Side-chain swaps in a minibinder for a bacterial pyridoxamine 5'-phosphate oxidase domain

An arginine projects from a helix at this site on a bacterial pyridoxamine 5'-phosphate oxidase N-terminal domain-containing protein. Beside it lie an aspartate, exposed hydrophobic side chains and a strand with accessible backbone. All structures and binding effects described here are computed predictions, not measurements.

Target: MDDLRSIYPEPTALAVAKQFDTLDDFARLFIARSPFLVMATADAAGNCDASPRGDAPGFVVVLDDRRLLIPDRPGNNRVDSLQNLAANPKLGLLFFVPGVLETLRVNGSATLVTDTATLGGLAAQDRLPKSALLVTVEEVFFHCGKSLKRSALWDPARHATPGEIPSLGRILARQTGRIGEQEAETRVAHAYEAHLY

Starting binder, 86 residues: MDYRIFIAIAFNQLFAKLEPNSDPDDYFEFKDLYDEAVEEVKSFEDFLEFIEIEEFQNFMDKYLGDEKNREIYEKFYNKIKDYFEQ

Predicted starting complex, target first:
Amino acid sequence: MDDLRSIYPEPTALAVAKQFDTLDDFARLFIARSPFLVMATADAAGNCDASPRGDAPGFVVVLDDRRLLIPDRPGNNRVDSLQNLAANPKLGLLFFVPGVLETLRVNGSATLVTDTATLGGLAAQDRLPKSALLVTVEEVFFHCGKSLKRSALWDPARHATPGEIPSLGRILARQTGRIGEQEAETRVAHAYEAHLY
Amino acid sequence: MDYRIFIAIAFNQLFAKLEPNSDPDDYFEFKDLYDEAVEEVKSFEDFLEFIEIEEFQNFMDKYLGDEKNREIYEKFYNKIKDYFEQ
């Protein structure tokens, strides 16, 4: 299907013009206020991964107009994004600021940083990240807020009530069949308490 | 080169913690100071000179009336001192 324009009009000149290849003051401000992003990577064959990154606002360090430094905080030790980046250095970042309808897309390439001095500077709660990503920025774009407005994403009245989604422990117990629900819940609670950083 | 990244991290962490920091114009003023600091601060002596410039003093004066912000600044200062003296 090569003719998407038979279905969709051309983007407006403003929509095209607002894509940049460096971080301006507004993009840098948005990143400085952001506690949360989604990182998209793909392996050499194009198999995609998307994963959340979150920390206190400003955890992504803006080094200059073209470079970001993102600490890798503890997760489940599935390093899918890092494995993808070793084979394909391209990534996409989508930054969110809670309460703000617009989002910021930053696309580029990344290399892994394991230098102890750099990682020491990125400590949080007296814990060093095991690595960080040095992102070279190639494309910067503010997304309009229509999707977040339609979903009422930031409206607390629309947040799920307790139990509306089963606990992660229950989900994992049922999906894997390897451990009981209570044991899985205990492991998840421990990870959230002891391994957040 | 390593100190450039360290300075970038330290200054970003300072601004992220100072309160109140919701005014965009304060961020834009910080950004200009930050860009200068990353280029100019290559030693602890450079840092001591940088924090004495009028623009930095005027910026920090907005915050240092508050005890919590003074504690944040002290930690920032000591972090940079420890880095360059080790």
């Amino acid at each position: 299907m090569d003719d998407l324009r038979s279905i969709y009009p051309e983007p407006t000149a403003l929509a095209v013009a607002k894509q940049f290849d460096t971080l301006d003051d507004f993009a840098r401000l948005f990143i400085a206020r952001s506690p949360f992003l989604v990182m998209a990577t793909a392996d050499a064959a194009g198999n995609c991964d998307a994963s959340p990154r979150g920390d206190a606002p400003g955890f992504v360090v803006v080094l200059d107009d073209r470079r970001l430094l993102i600490p890798d905080r503890p997760g489940n030790n599935r390093v899918d994004s890092l494995q993808n980046l070793a084979a394909n250095p391209k990534l996409g970042l989508l930054f969110f600021v809670p309460g703000v309808l617009e989002t910021l897309r930053v696309n580029g390439s990344a290399t892994l940083v394991t230098d102890t001095a750099t990682l020491g500077g990125l400590a949080a709660q007296d814990r060093l990240p095991k690595s960080a990503l040095l992102v070279t920025v190639e494309e910067v774009f503010f997304h309009c807020g229509k999707s977040l407005k339609r979903s009422a994403l930031w409206d607390p009245a629309r947040h799920a009530t307790p139990g509306e989604i089963p606990s992660l422990g229950r989900i994992l117990a049922r999906q894997t069949g390897r451990i009981g629900e209570q044991e899985a819940e205990t492991r998840v609670a421990h990870a959230y308490e002891a391994h957040l950083y | 080169m390593d100190y450039r990244i360290f300075i970038a991290i330290a200054f970003n962490q300072l601004f992220a913690k100072l309160e109140p920091n919701s005014d965009p114009d304060d961020y834009f003023e910080f950004k200009d100071l930050y860009d200068e600091a990353v280029e100019e601060v290559k030693s602890f002596e450079d840092f001591l000179e940088f924090i004495e410039i009028e623009e930095f003093q005027n910026f920090m004066d907005k915050y240092l009336g508050d005890e919590k912000n003074r504690e944040i600044y002290e930690k920032f200062y000591n972090k940079i001192k420890d880095y360059f003296e080790q």

The binder's first helix lies against target V61, L63, L69, G121 and L122, and its second meets the target helix bearing D25, R28, L29 and A32. Swaps are always in the binder, and the partners named for them belong to the target. Each mutant is compared with the parent sequence, the best design so far.

Mutant 1. N12Y+A16M+S22T replaces three residues that only graze the target: N12 at V61 and V62, A16 at P57, and S22 at R33. The combination is predicted to be advantageous and becomes the parent sequence. Y12 packs against V61 and V62 and M16 reaches A32, while T22 stays marginal and binder I9 loses V61. The larger side chains probably cover hydrophobic surface that the small ones left open.

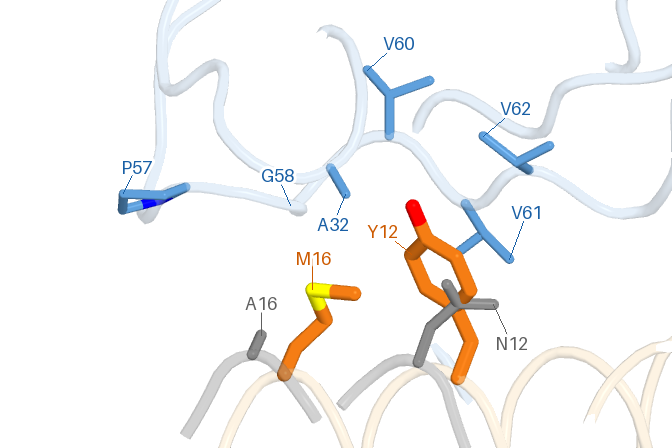
N12Y and A16M near target A32, V61 and V62, with old side chains gray, new ones orange and target residues blue. Throughout, dashed lines are the polar contacts of just the one model drawn; the text counts only contacts that most of the models share.

Mutant 2. In the parent sequence for Q13Y+K31H+Y34F, Q13 and Y34 hydrogen-bond to the backbone of G121 and V62 respectively, and K31 forms a salt bridge with D25. The change is predicted to be damaging. Y13 finds the F59 backbone, H31 hydrogen-bonds to D25 and R28, and F34 rests on L63. These contacts apparently do not repay the lost salt bridge and original backbone bonds.

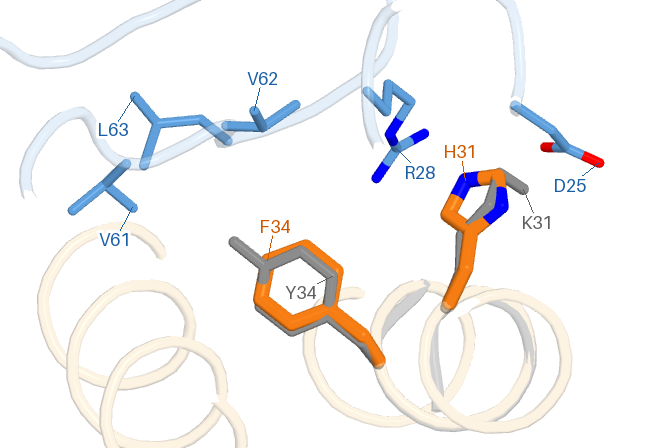
K31H and Y34F with target D25, R28, V62 and L63.

Mutant 3. Y27W+F28H+K31W alters the second helix, where Y27 bonds to the R28 backbone and covers R28, L29 and A32, F28 lies on D25, F26 and L29, and K31 pairs with D25. Predicted damage is severe. W27 loses R28, H28 keeps only D25, and W31 packs broadly but carries no charge. The target helix seems to need more than aromatic bulk.

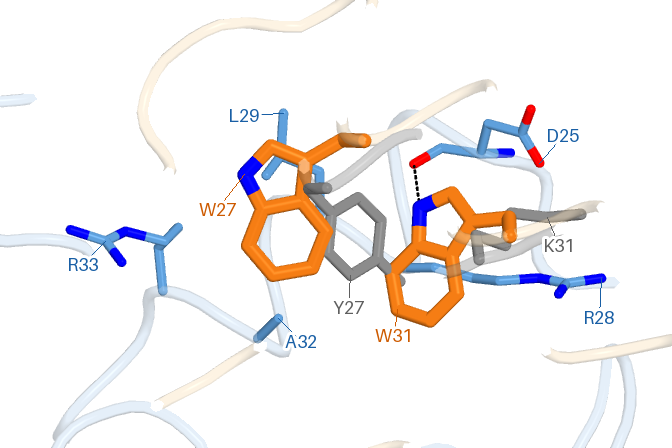
Y27W and K31W against target D25, R28, L29 and A32.

Mutant 4. M1P+Y12H+M16D+Q57K removes Y12 from V61 and V62 and M16 from A32; M1 only brushes D115, and binder Q57 has no steady partner. This set is predicted to be highly damaging. H12 keeps V61 and bonds to the G58 backbone, D16 hardly reaches the target, and P1 and K57 contribute no stable contact. Lost hydrophobic cover is the likely cost.

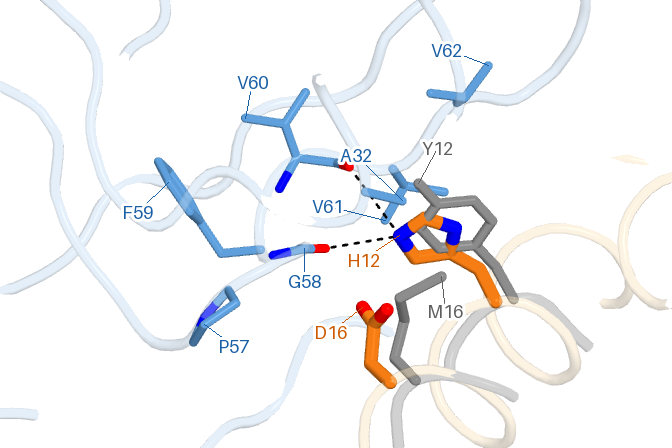
Y12H and M16D near target A32, G58, V61 and V62.

Mutant 5. D2N+I9V+Y27Q changes D2, which has no steady partner, I9, seated among L69, G121 and L122, and Y27, spread over R28, L29 and A32. The prediction is heavily damaging, and the binder can no longer be placed reliably. There are no new contacts to read, though shrinking a packing residue on both helices at once is a plausible cause.

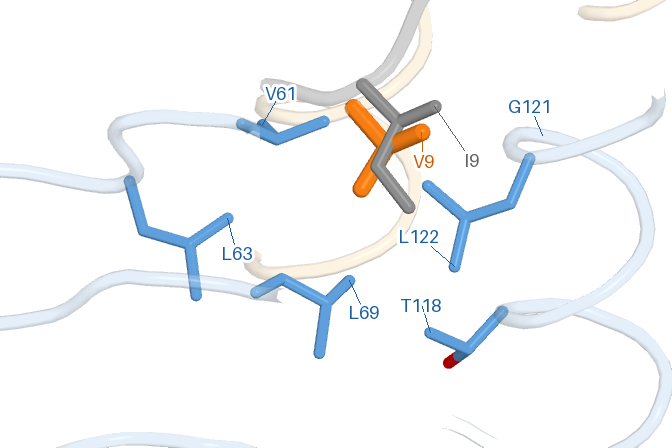
The I9V site among target V61, L69, G121 and L122.

Mutant 6. Y12Q+F30Q+Y34Q replaces three rings: Y12 on V61 and V62, F30 with no steady target contact, and Y34 bonded to the V62 backbone. Together the swaps are predicted to be very damaging. Q12 still touches V61, and both Q12 and Q34 bond to the V62 backbone. The loss may lie in the ring at 12, or in whatever support F30 gives the binder's own fold.

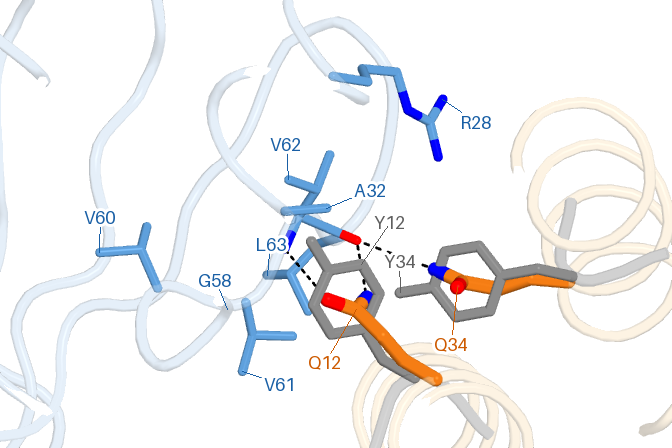
Y12Q and Y34Q beside target V61, V62 and L63.

Mutant 7. I9L+K31A+D35Y changes I9, on L69, G121 and L122, along with both salt bridges, K31 to D25 and D35 to R28. A strongly damaging effect is predicted. L9 contacts V61, L69 and T118, A31 loses the target, and Y35 hydrogen-bonds to R28 and packs on R28 and D64. Giving up both charge pairs is the likeliest explanation.

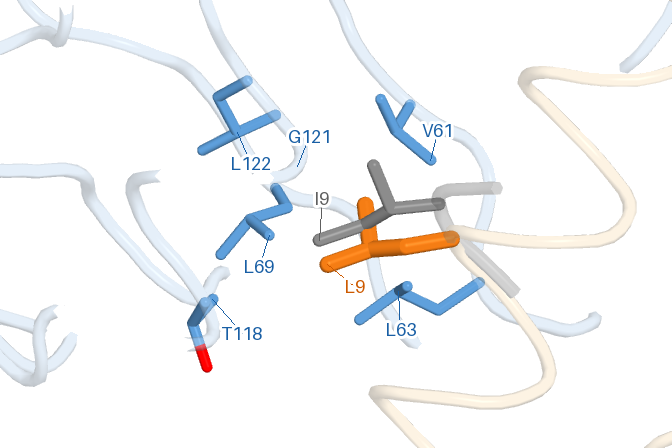
I9L among target V61, L69, T118 and L122.

Mutant 8. Q13I+F15Q+T22L+P24E takes away the bond from Q13 to the G121 backbone and changes three residues that skim R33, with P24 also near L29. It is predicted to be severely damaging, leaving no trustworthy binding pose. Isoleucine cannot make glutamine's side-chain bond, but the contacts cannot tell us which swap matters.

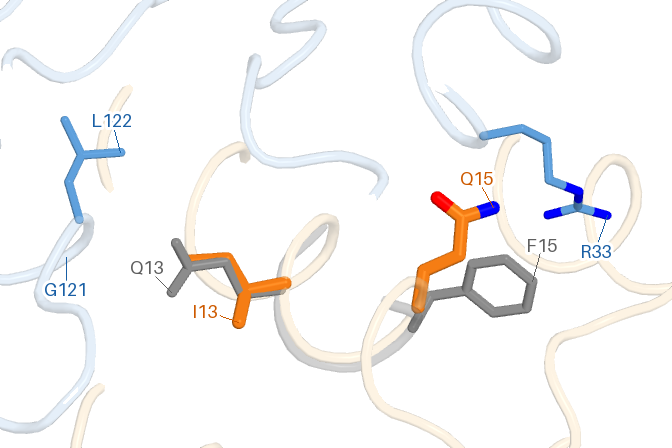
The Q13I and F15Q sites near target R33, G121 and L122.

Mutant 9. For I5V+I9L+P24G, the old contacts are I5 on L63, I9 on L69, G121 and L122, and P24 lightly against L29 and R33. The predicted result is very damaging. L9 keeps its partners and adds V61 and T118, but V5 only grazes L63 and G24 only R33. I suspect the shorter side chain at 5, or glycine loosening the start of the second helix.

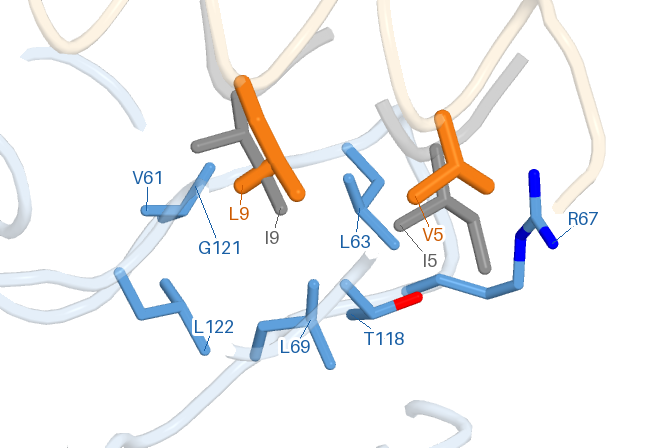
I5V and I9L facing target V61, L63, L69 and T118.

Mutant 10. F6L+M16N+E67P+K79R involves M16 on A32, F6 and K79 at the fringes of A117 and G121 respectively, and binder E67, which has no steady partner. The mutant is predicted to be damaging. L6 packs on A117, N16 trades A32 for the G58 backbone, and R79 remains peripheral. Losing the methionine contact could be responsible, as could a proline in the binder's fifth helix.

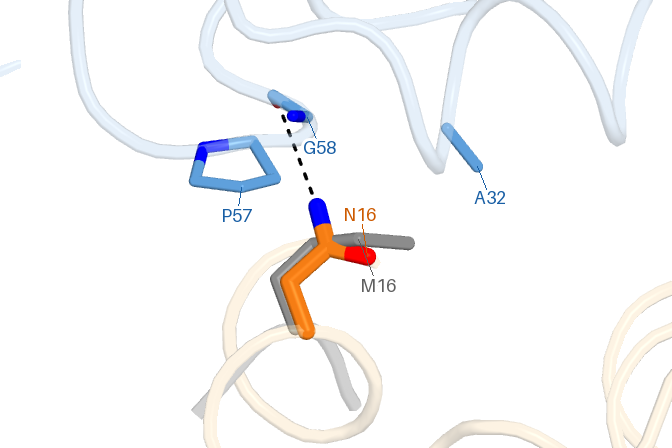
M16N near target A32, P57 and G58.

Mutant 11. Of the residues changed in R4K+Y34Q+I53L+E74K, only Y34 holds the target steadily, through the V62 backbone. These swaps are predicted to be advantageous, and all four enter the parent sequence. Q34 keeps that bond and adds one to R28, its amide bridging strand and helix. Binder A8 now packs on L63, and Y12 gains A32 and a bond to the V60 backbone. The bridge may help, but Y34Q is not isolated and also occurred in mutant 6, without the R28 bond.

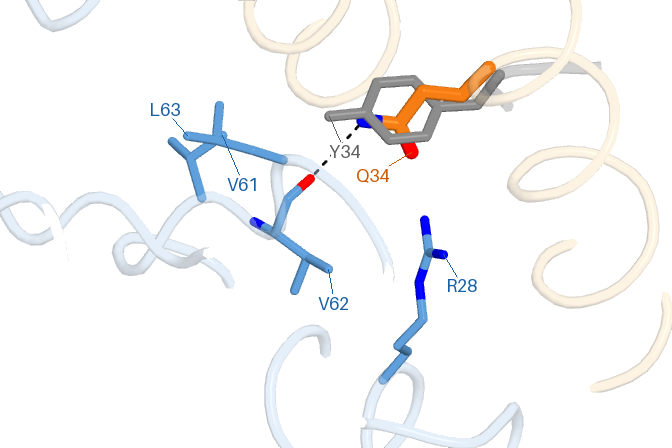
Y34Q with target R28, V62 and L63.

Mutant 12. I5A+P24K+F28Q replaces I5, now only brushing L63, R67 and T118, P24, just touching L29 and R33, and F28, on D25, F26 and L29. The trio is predicted to be markedly damaging. A5 remains marginal and K24 packs on L29, but Q28 keeps only D25. As with histidine in mutant 3, leaving F26 and L29 without the ring probably costs packing.

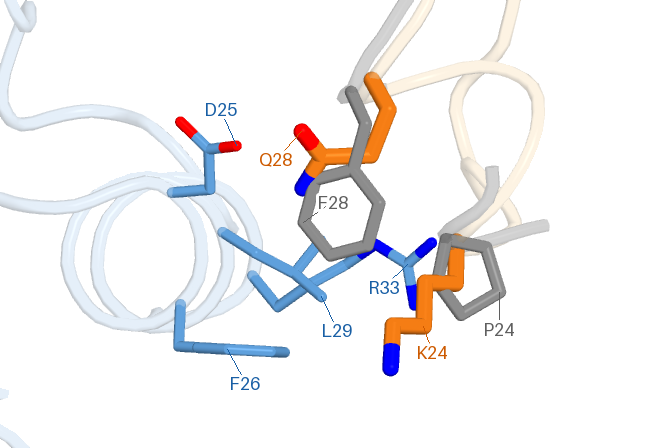
F28Q and P24K with target D25, F26, L29 and R33.

Mutant 13. M1F+I9L+P24L starts from M1 on A117 and T118, I9 on L69, G121 and L122, and P24 at the edge of L29 and R33. It comes out as damaging in the prediction. F1 adds D115, L9 gains V61 and T118 but loses L122, and L24 packs on L29. Binder Y12 slips off A32 and V60. The contacts offer no clear explanation, although proline may suit the start of the helix better.

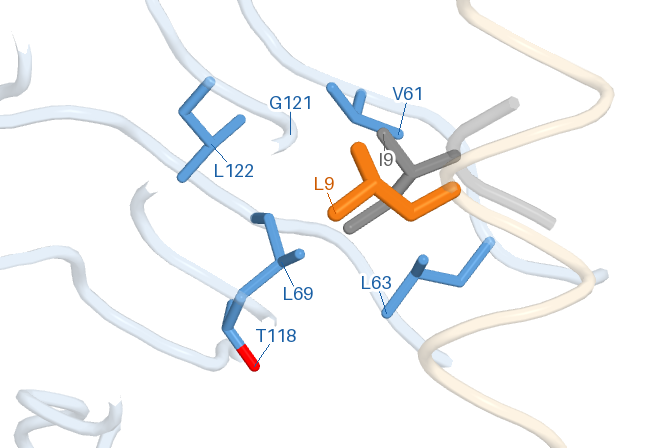
I9L beside target V61, L69, T118 and G121.

Mutant 14. I5L+F28Y+K31S changes the light contact of I5 near L63, the packing of F28 on D25, F26 and L29, and the salt bridge from K31 to D25. This too is predicted to be damaging. L5 packs on L63 and T118 and Y28 keeps the old ring's partners, but S31 offers only a hydrogen bond to R28. The missing charge pair is the natural suspect.

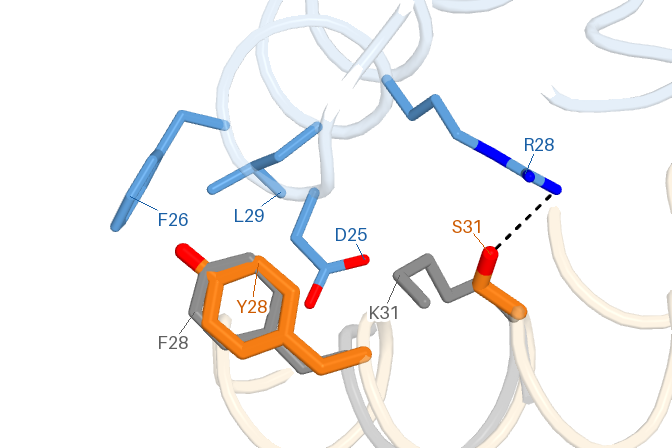
F28Y and K31S against target D25, F26, R28 and L29.

Mutant 15. A8V+F28L+D35V swaps A8 on L63, F28 on D25, F26 and L29, and D35, which pairs with R28 but sits near the like-charged D65. The damage predicted is large. V8 still meets L63, L28 keeps only D25, and V35 makes no stable contact. Hydrophobicity alone seems insufficient at 28, though the lost salt bridge could matter as much.

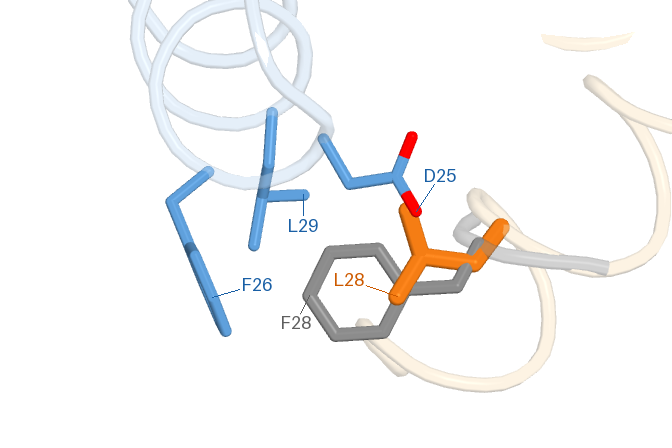
F28L with target D25, F26 and L29.

Mutant 16. In F6L+I9L+F15Y, F6 has no steady partner, I9 sits on L69, G121 and L122, and F15 skims R33. The set is predicted to be advantageous and becomes the parent sequence. L6 packs on A117 and T118, L9 adds V61 and T118 to the old contacts, and Y15 stays peripheral. Binder Y12 exchanges A32 for a bond to the G58 backbone. The leucines may fill this patch better together, since each appeared separately in poorer mutants alongside other swaps.

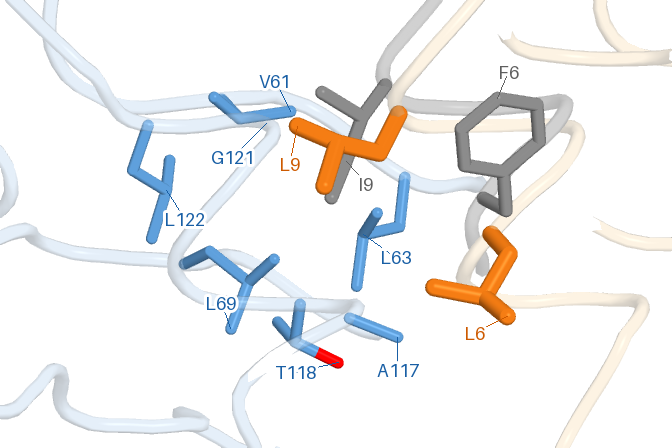
F6L and I9L against target V61, L69, A117, T118 and L122.

Mutant 17. M1S+A8I+M16Y replaces M1, grazing A117, A8 on L63, and M16 on A32. It is predicted to be strongly damaging. S1 loses contact, I8 stays on L63, and Y16 moves to A56, P57 and G58. Binder I5 loses L63, L6 loses T118 and Y12 loses V62, suggesting that the added bulk displaces the first helix.

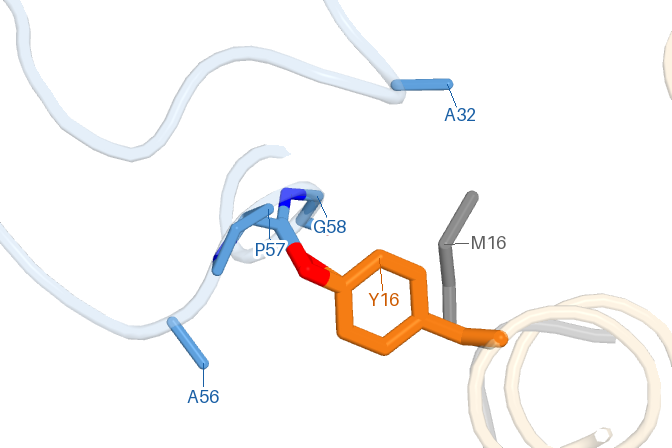
M16Y near target A32, A56, P57 and G58.

The best design is mutant 16, which carries the swaps of mutants 1 and 11 as well. It is predicted to be far better than the start, with a confidently modelled interface.

Final binder: MDYKILIALAFYQLYMKLEPNTDPDDYFEFKDLQDEAVEEVKSFEDFLEFIELEEFQNFMDKYLGDEKNREIYKKFYNKIKDYFEQ

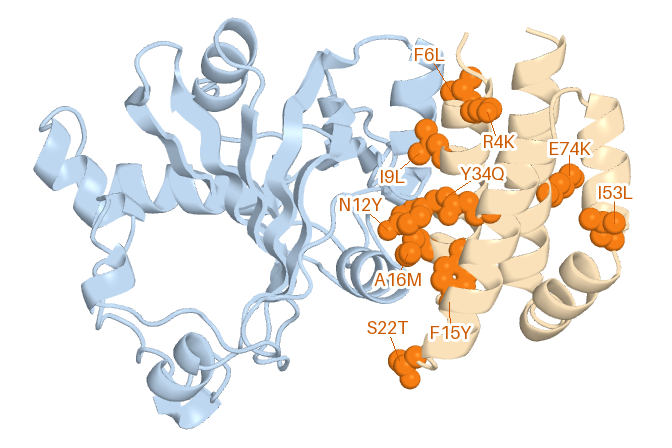
The whole final complex, with the target pale blue, the binder pale orange and side chains that differ from the start as orange spheres.

Since every mutant combines swaps, the preferences at single positions are inferences. On the binder's first helix, the predictions favor aliphatic side chains at 5, 6 and 9 over target L63, L69, T118 and L122, with a small alanine at 8. They favor tyrosine at 12, covering V61 and V62 while bonding to the G58 and V60 backbone, glutamine at 13 for the G121 backbone, and methionine at 16 for A32.

On the second helix they favor proline at 24, and Y27 and F28 as rings over target L29, A32 and F26. Complementary polar groups complete the site: K31 for target D25, D35 for target R28, and Q34 linking that arginine to the V62 backbone. They argue against neutralizing the salt bridges, replacing the rings at 12, 27 and 28 with smaller or more polar side chains, and crowding positions 8 and 16.